# Minibinder mutations against a dinitrogenase iron-molybdenum cofactor biosynthesis domain-containing protein

The target is a dinitrogenase iron-molybdenum cofactor biosynthesis domain-containing protein from Candidatus Lokiarchaeota.

Target sequence: MEMKKMSRMIGVPSDGPDLSDQISEHFGHAHYFLGIKLIDHSYEKVFSIPNEGHSSCMEPVMNMKKREVTDMIVGGIGGRPFMGFNQVGINLHLGVQGKSVDDNVKLLLEGKLKPLNGPSCSGGTAQSHSH

Starting minibinder sequence: QSFRDFFSPDEQFEFAEQFGEFLLDFLEREGISVDEFRERLERARRENADNLREYLRDLERIIEEFLRRNELSDRARRHVERFLRMIREMRREQ

Co-folded model of the target and the binder:
């Protein structure tokens, strides 16, 4: 029953088309977007799309939605694509840069990647002064 | 931060239109008749060319009526309800 309750499709911005390639350092600089479907406690790559442009961040967000991506693993992401993914209901997870897509998917499934609750940036949320 | 802080009104029109196009394609693949829904979405855009607040109001009504008039699979219903939630959130910012 567990594998039928909510289908999960993981999207990963990547430097290359294969699971052995490294995840992209930032969503906006991805050379490829890979899709990984969870199947019965395992997973497989089900798509690899070259990123042919650096135009609007909305286009890649909708391309992931159209392929029914439910979760993204990203090395970094700016505010505009973060808000786009949030609006279409795609969950974001902070990936480990320097590791492959395959390693990052394993980490996600083990519960070892942090969720992103705002743009990734690391050091500083521009709007927060509550501290 | 809100969606409006990152996207201009023109970009908000475009994002709503792109989600609408996704949904029409998805529903057609599910075998659901979308001709009237498409026409109403397109009319809402034409009739509110420069008025984002009125466009979003019309979209909310159109999507709500579509949900009431059609029996949808769980998967189709979740996508239509996500669209409705997005439109409602954008409307609250107007």
């Amino acid at each position: 029953m567990e594998m039928k309750k909510m289908s999960r499709m993981i999207g990963v911005p990547s430097d290359g088309p294969d699971l052995s390639d490294q995840i992209s350092e930032h969503f906006g600089h991805a050379h490829y977007f890979l899709g990984i479907k969870l199947i019965d406690h395992s997973y497989e790559k089900v798509f690899s799309i070259p990123n042919e442009g650096h135009s609007s961040c909305m286009e890649p967000v909708m391309n992931m939605k159209k392929r029914e991506v439910t979760d993204m693993i990203v090395g970094g992401i700016g505010g505009r694509p973060f808000m786009g993914f949030n609006q279409v209901g795609i969950n974001l997870h902070l990936g480990v840069q320097g590791k492959s897509v395959d390693d990052n998917v394993k980490l996600l499934l083990e519960g070892k990647l942090k969720p992103l609750n705002g743009p990734s940036c690391s050091g500083g949320t521009a709007q927060s002064h509550s501290h | 931060q809100s969606f409006r802080d990152f996207f201009s009104p023109d970009e908000q029109f475009e994002f709503a239109e792109q989600f609408g196009e996704f949904l029409l394609d998805f529903l057609e693949r599910e075998g659901i008749s979308v001709d009237e829904f498409r026409e109403r979405l397109e009319r809402a855009r034409r009739e509110n060319a420069d008025n984002l607040r009125e466009y979003l109001r019309d979209l909310e009504r159109i999507i709500e009526e579509f949900l009431r008039r059609n029996e949808l699979s769980d998967r189709a219903r979740r996508h239509v309800e996500r669209f409705l939630r997005m439109i409602r959130e954008m409307r609250r910012e107007q």

All structures and binding outcomes described here are computational predictions, not measurements.

## Binder helices 1 and 4

Trial 1 combines F26Y and H79W and gives a large predicted loss relative to the starting design. Binder F26, in helix 1, only grazes target E68, and H79, in helix 4, lies just within reach of target K65 and E68. Both replacements add bulk at this charged edge, and the variant has no reliable modelled pose. This trial cannot separate their effects, and the starting sequence remains the working design.

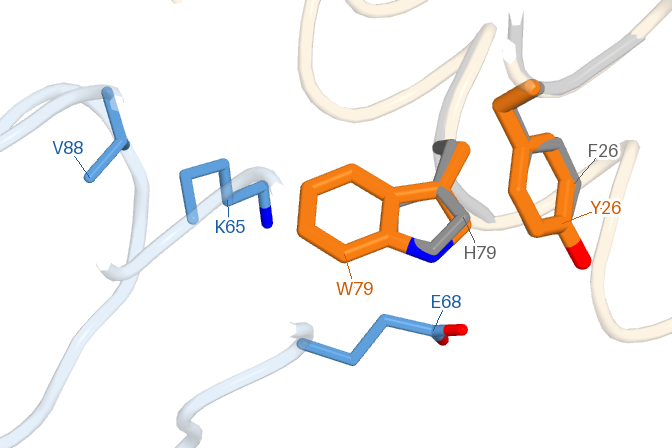
F26Y and H79W near target K65, E68 and V88, overlaid on the earlier pose, with old side chains in gray, new ones in orange and target residues in blue. Here and below, any dashes link polar atoms that lie close in one sampled model; only those that persist from model to model count as bonds in the text.

In trial 2, Q18M is predicted to be deleterious. Binder Q18, in helix 1, rests against target M62. Methionine keeps that contact and also reaches target M58 and E59, while binder R82 loses its contact with target G89. The wider reach brings no predicted benefit, possibly because a polar amide suits this position better, and Q18 is kept.

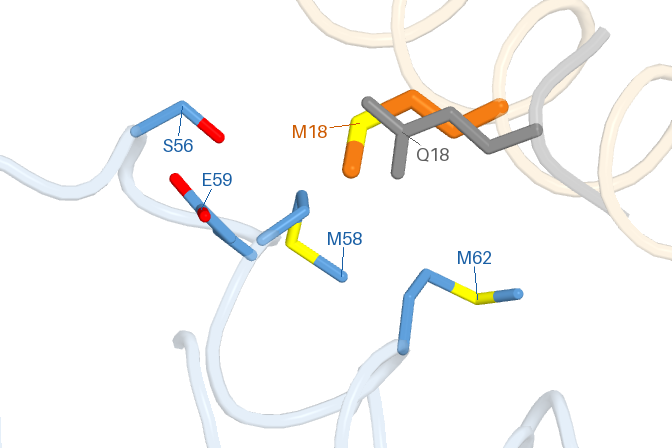
Q18M with target S56, M58, E59 and M62.

Trial 3 introduces E11F, which is expected to reduce affinity sharply. Binder E11, in helix 1, forms a salt bridge with target R80. Phenylalanine cannot supply the negative charge, and no dependable pose is found for the variant. The ion pair probably helps to locate this end of the helix, and the glutamate stays.

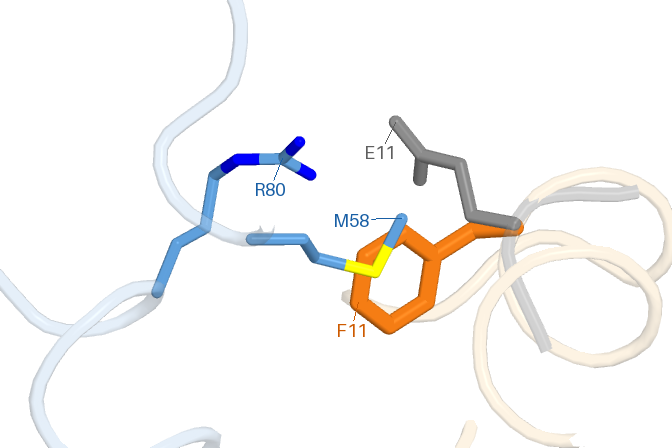
E11F overlaid on the earlier pose, with target M58 and R80.

With R82H in trial 4, predicted binding is greatly reduced. Binder R82, in helix 4, lies against target V88 and G89. Histidine still touches V88 and adds a hydrogen bond to the backbone of target Q87, but no longer reaches G89. Binder F15 also loses its contact with target G84, and binder E89 its hydrogen bond to target Q87. A short ring seems a poor substitute for the long, flexible arginine, and the mutation is dropped.

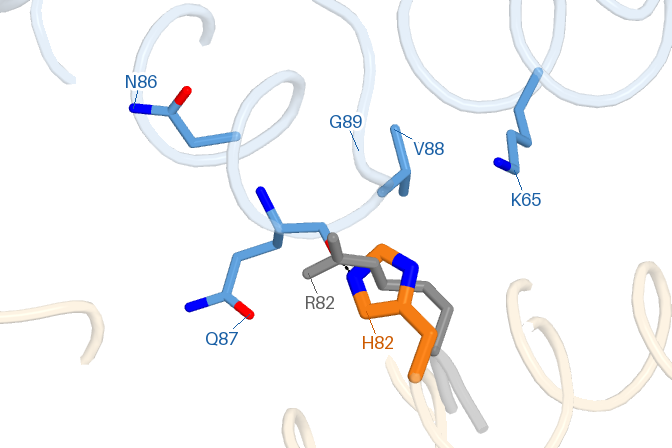
R82H with target K65, N86, Q87, V88 and G89.

Trial 5, M86V, results in a predicted loss. Valine sits against target Q87, as methionine does at this helix 4 position, so the visible differences lie elsewhere. Binder F7 gains a contact with target M83, while binder F15 loses contact with target M62 and G84. The shorter hydrocarbon side chain may let the binder settle differently without adding an interaction of its own. The working design is unchanged.

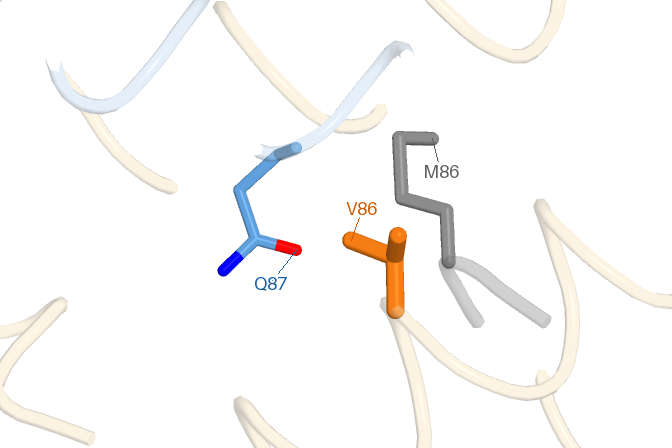
M86V beside target Q87.

In trial 6, F22Y and R82F together are predicted to be strongly deleterious. Binder F22, in helix 1, covers target M62, K65 and K66, whereas tyrosine retains only the two lysines. F82 preserves the contacts with target V88 and G89. Even so, the F15 contact with target G84 and the E89 hydrogen bond to target Q87 disappear, just as with R82H. This recurrence suggests that arginine helps to seat the binder, although F22Y may share responsibility. Neither mutation is kept.

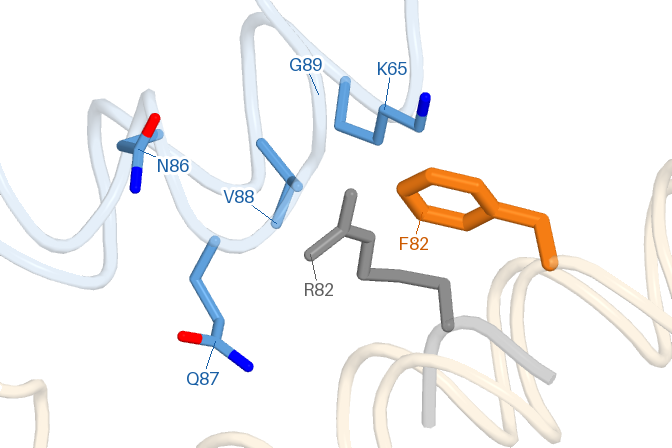
R82F with target K65, N86, Q87, V88 and G89.

Trial 7 pairs F15Y with F22Q, and predicted binding is markedly reduced. Binder F15, in helix 1, occupies a nonpolar patch formed by target M58, M62, G84 and V88, and F22 also rests on target M62. The variant cannot be placed reliably on the target. Burying a hydroxyl at position 15 could be costly, as could replacing a ring with an amide at 22. Both are discarded, their separate effects unresolved.

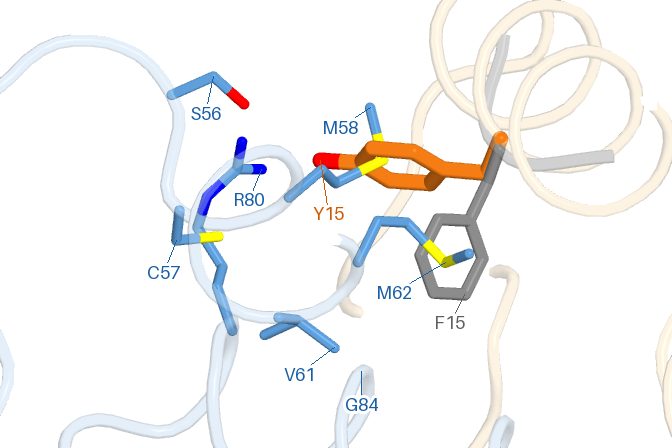
F15Y overlaid on the earlier pose, with target residues including M58, M62, R80 and G84.

Trial 8 tests H79W alone and gives a large predicted loss. Histidine makes only glancing contact with target K65 and E68, yet tryptophan leaves the binder without a well-defined pose. The larger ring probably fits poorly beside these charged residues. H79W, which is rejected, is thus sufficient to account for trial 1, leaving the effect of F26Y unknown.

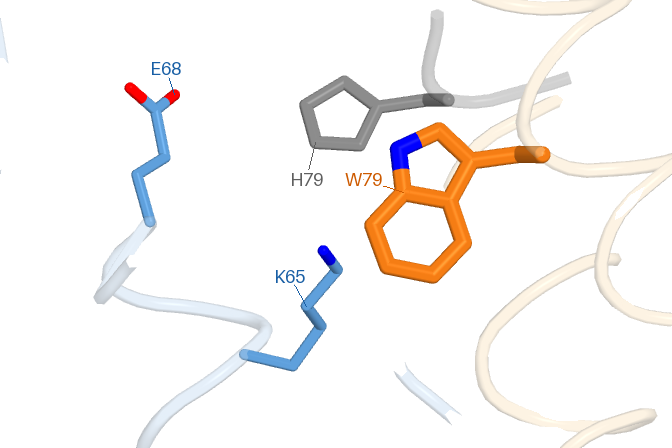
H79W with target K65 and E68.

## Helix 1 and the N-terminal loop

In trial 9, F26L is expected to enhance affinity. Leucine, like phenylalanine, only brushes target E68, so the contacts do not explain the gain. A smaller aliphatic side chain may fit the edge of the interface, or the binder's own fold, more comfortably. F26L enters the working design.

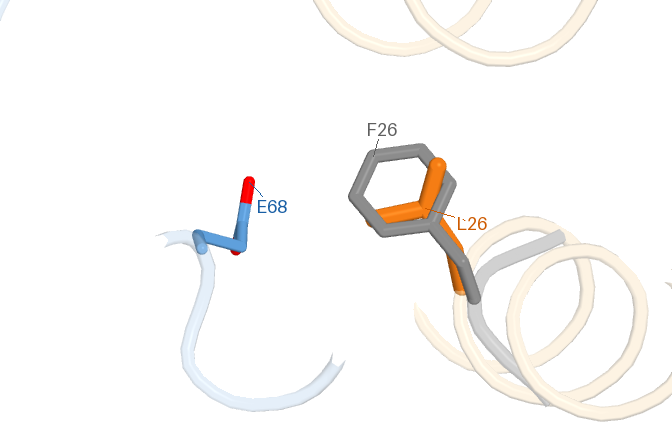
F26L beside target E68.

Trial 10 combines F19Y and M86T, and predicted binding is reduced. In the working design, binder F19, in helix 1, touches target K65 and V88; tyrosine keeps both and adds target M62. At position 86, the binder's backbone hydrogen bond to target Q87 gives way to a bond from threonine to the Q87 backbone, with packing preserved. The contacts offer no clear cause, although a tyrosine hydroxyl may be unfavorable near methionine and valine. The pair is not adopted.

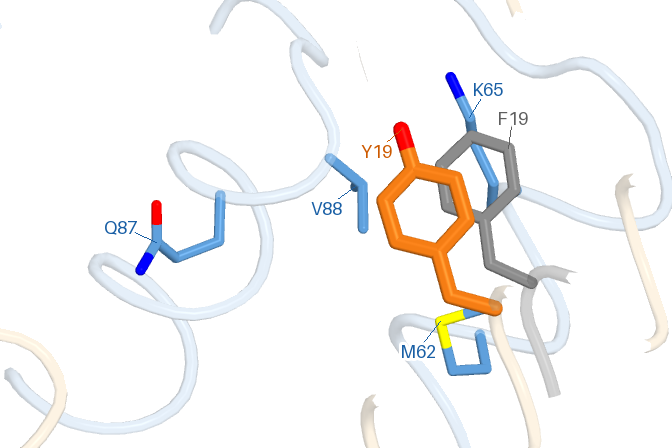
F19Y with target M62, K65, Q87 and V88.

R4S, in trial 11, is predicted to be neutral. Neither arginine nor serine makes a persistent target contact from this position in the binder's N-terminal loop, which is consistent with its tolerance of a change in both size and charge. The working design retains R4.

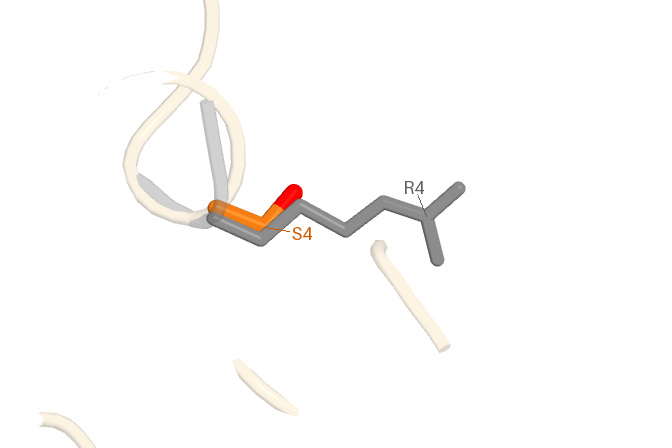
R4S, with no target residue close enough to be drawn.

Trial 12 introduces F3I and F22V, for a predicted gain. In the loop, isoleucine keeps the contact that F3 makes with target Q87 but gives up target M83. At position 22, phenylalanine in the working design touches target K65, K66 and E68, whereas valine touches M62, K65 and K66.

Nearby, binder F19 gains contact with target M62, L26 settles against target E68, and R29 forms a hydrogen bond to the backbone of target K66. Binder H79 loses a hydrogen bond to target E68. Less bulk may allow helix 1 to lie closer to the target, but neither mutation can be credited alone. Both are carried forward.

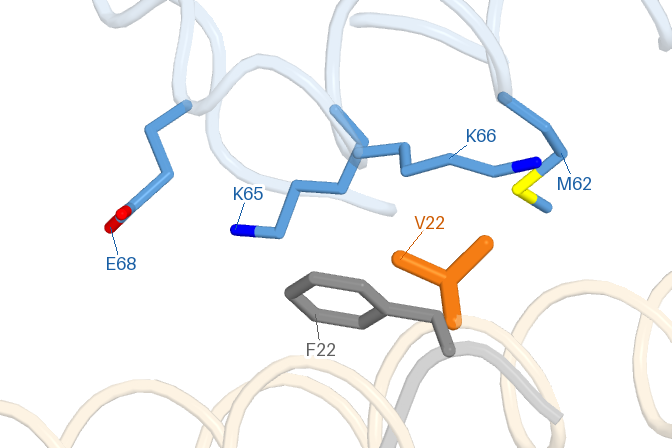
F22V with target M62, K65, K66 and E68.

In trial 13, Q18T with E89D is expected to reduce affinity. Threonine maintains the contact with target M62. In helix 4, however, binder E89 hydrogen-bonds to target Q87, and aspartate, one methylene shorter, scarcely reaches it. The H79 hydrogen bond to target K65 and the R82 contact with target Q87 are also lost. Insufficient reach at 89 is a plausible cause, though Q18T may contribute, and both are set aside.

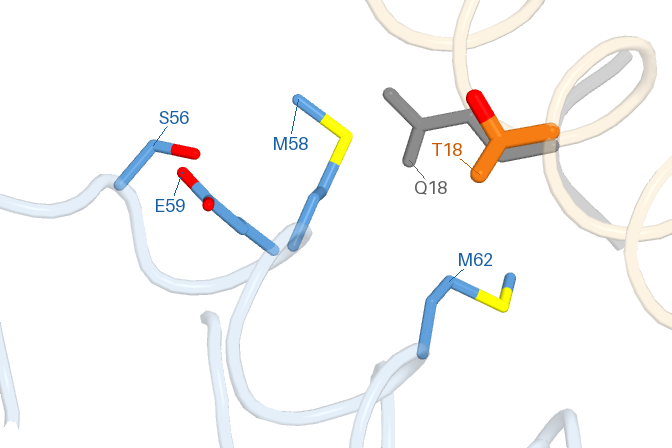
Q18T with target S56, M58, E59 and M62.

F7H and F19V, combined in trial 14, produce a large predicted loss. Binder F7 extends from the loop onto target M58, R80 and M83, while F19 covers target M62, K65 and V88. The variant has no convincing pose. One mutation makes a ring more polar and the other removes a ring, so either could weaken hydrophobic packing. Both phenylalanines remain.

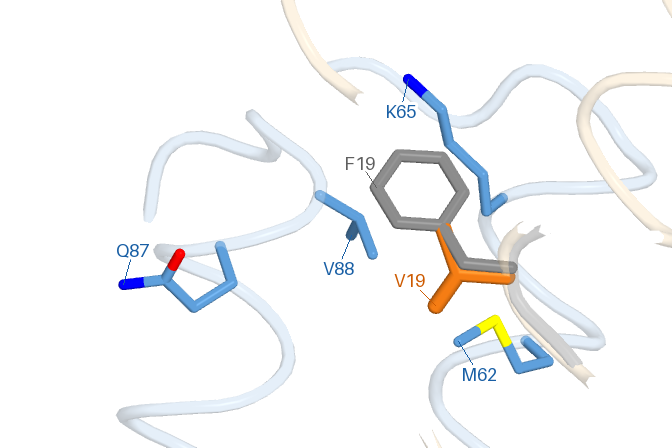
F19V overlaid on the earlier pose, with target M62, K65, Q87 and V88.

With F6Y in trial 15, predicted binding is essentially unchanged. Tyrosine reproduces the packing of this loop residue against target G79, R80 and M83, along with the hydrogen bond from its backbone to target R80. The shared ring appears to do the work, with room to spare for a hydroxyl. F6 stays in the working design.

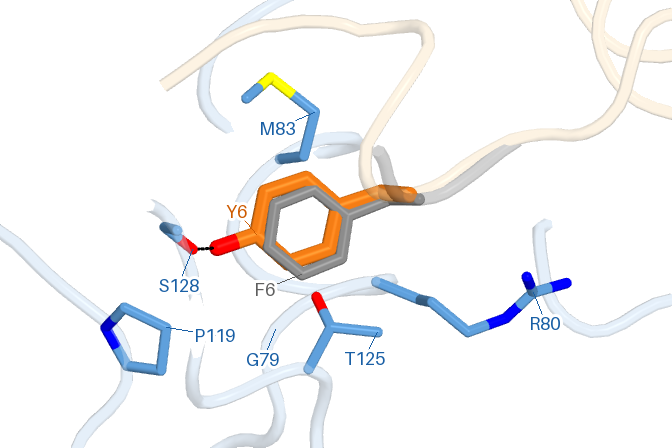
F6Y with target residues including G79, R80, M83 and P119.

Trial 16, V22E, is predicted to be strongly deleterious. Binder V22 nestles against target M62, K65 and K66. Two neighboring lysines might seem to invite a negative charge, but the glutamate variant yields no reliable pose. The position probably faces the methionine and the hydrocarbon stems of the lysines, where a carboxylate would be costly to bury. Valine is retained.

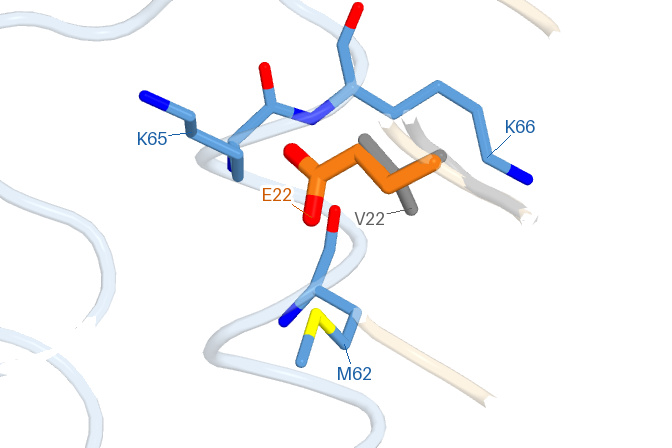
V22E overlaid on the earlier pose, with target M62, K65 and K66.

## Contacts around target R80, E68 and Q87

In trial 17, E11D and R75A together are expected to reduce affinity substantially. Aspartate preserves the salt bridge from binder position 11 to target R80. Alanine removes the one between binder R75, in helix 4, and target E68, and makes no lasting contact in its place. That missing ion pair is the most visible explanation, but the shorter acid could also strain the fit at R80. Neither mutation is retained.

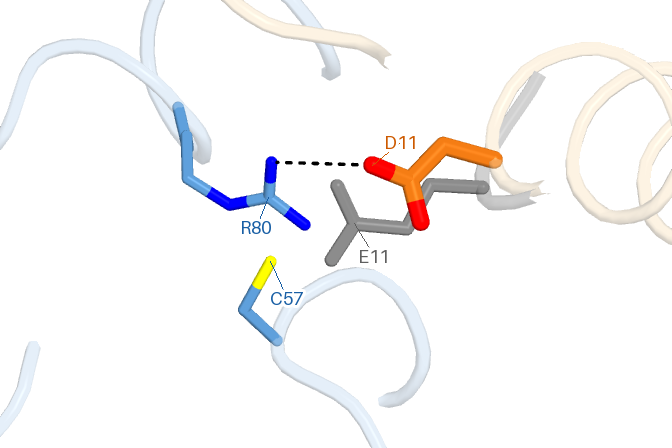
E11D with target C57 and R80.

Trial 18 introduces F6D and leads to a large predicted loss. The ring of binder F6 lies across target G79, R80 and M83, and with aspartate the pose becomes uncertain. Given the tolerance of tyrosine, this site seems to need a broad ring more than a charge complementary to R80. The working design keeps F6.

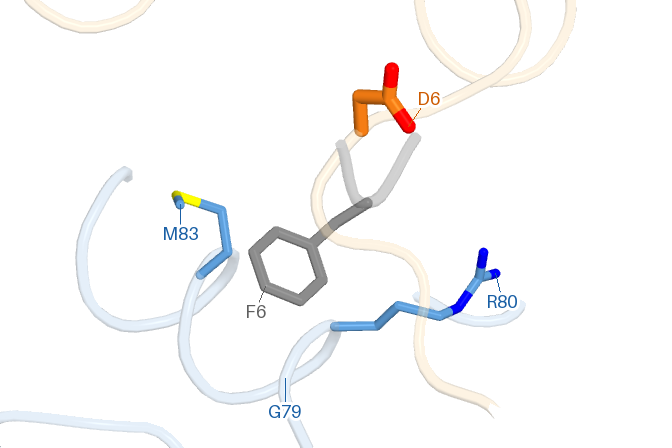
F6D overlaid on the earlier pose, with target G79, R80 and M83.

In trial 19, M86T is predicted to be beneficial. Methionine in the working design simply rests against target Q87, whereas threonine also hydrogen-bonds to both its backbone and its side chain. Binder F6 trades packing on target R80 for target P119, and H79 regains its hydrogen bond to target E68. Binder R29 loses a salt bridge to target E68, and R82 its contact with target Q87.

Because the similarly shaped valine gave a predicted loss, the hydroxyl is the likely source of the gain. The result also points to F19Y as the liability in trial 10, although the background sequence differed. M86T is carried forward.

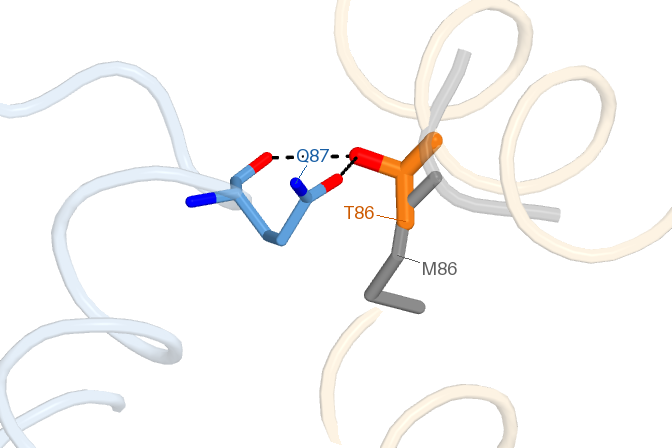
M86T beside target Q87.

## The whole interface

The best design carries F3I, F22V, F26L and M86T. It shows a large predicted gain over the starting design, and its interface is modelled with confidence.

Final minibinder sequence: QSIRDFFSPDEQFEFAEQFGEVLLDLLEREGISVDEFRERLERARRENADNLREYLRDLERIIEEFLRRNELSDRARRHVERFLRTIREMRREQ

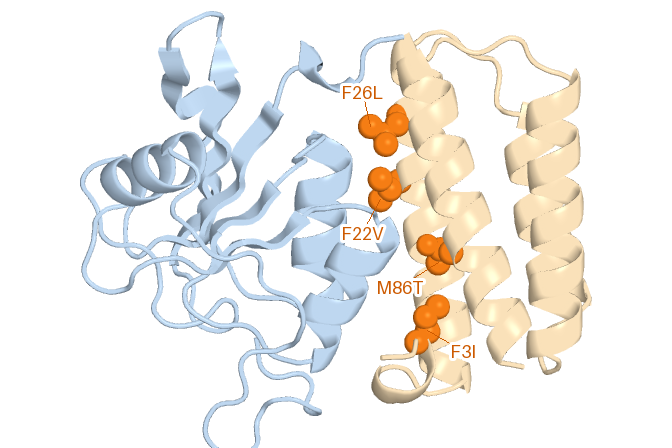
The final complex, with the target in pale blue, the binder in pale orange and side chains that differ from the start as orange spheres.

The predictions favor a hydrophobic center over target M58, M62, M83, G84 and V88, supplied by binder F7, F15 and F19, although replacements at these positions were tested only in pairs. Binder position 6 suits an aromatic ring, either phenylalanine or tyrosine. Compact aliphatic side chains are favored at 26 and, as a pair, at 3 and 22.

Around this center, the predictions favor polar side chains of suitable reach. Binder E11 and R75 pair with target R80 and E68, and H79 hydrogen-bonds to target K65 and E68. Binder T86 and E89 hydrogen-bond to target Q87, while Q18 rests on target M62 and R82 spans target V88 and G89.

The predictions disfavor tryptophan at 79, phenylalanine at 11, histidine at 82, methionine at 18 and valine at 86. They also argue against acids at 6 and 22, where nonpolar packing appears to matter more than the positive charges nearby on the target.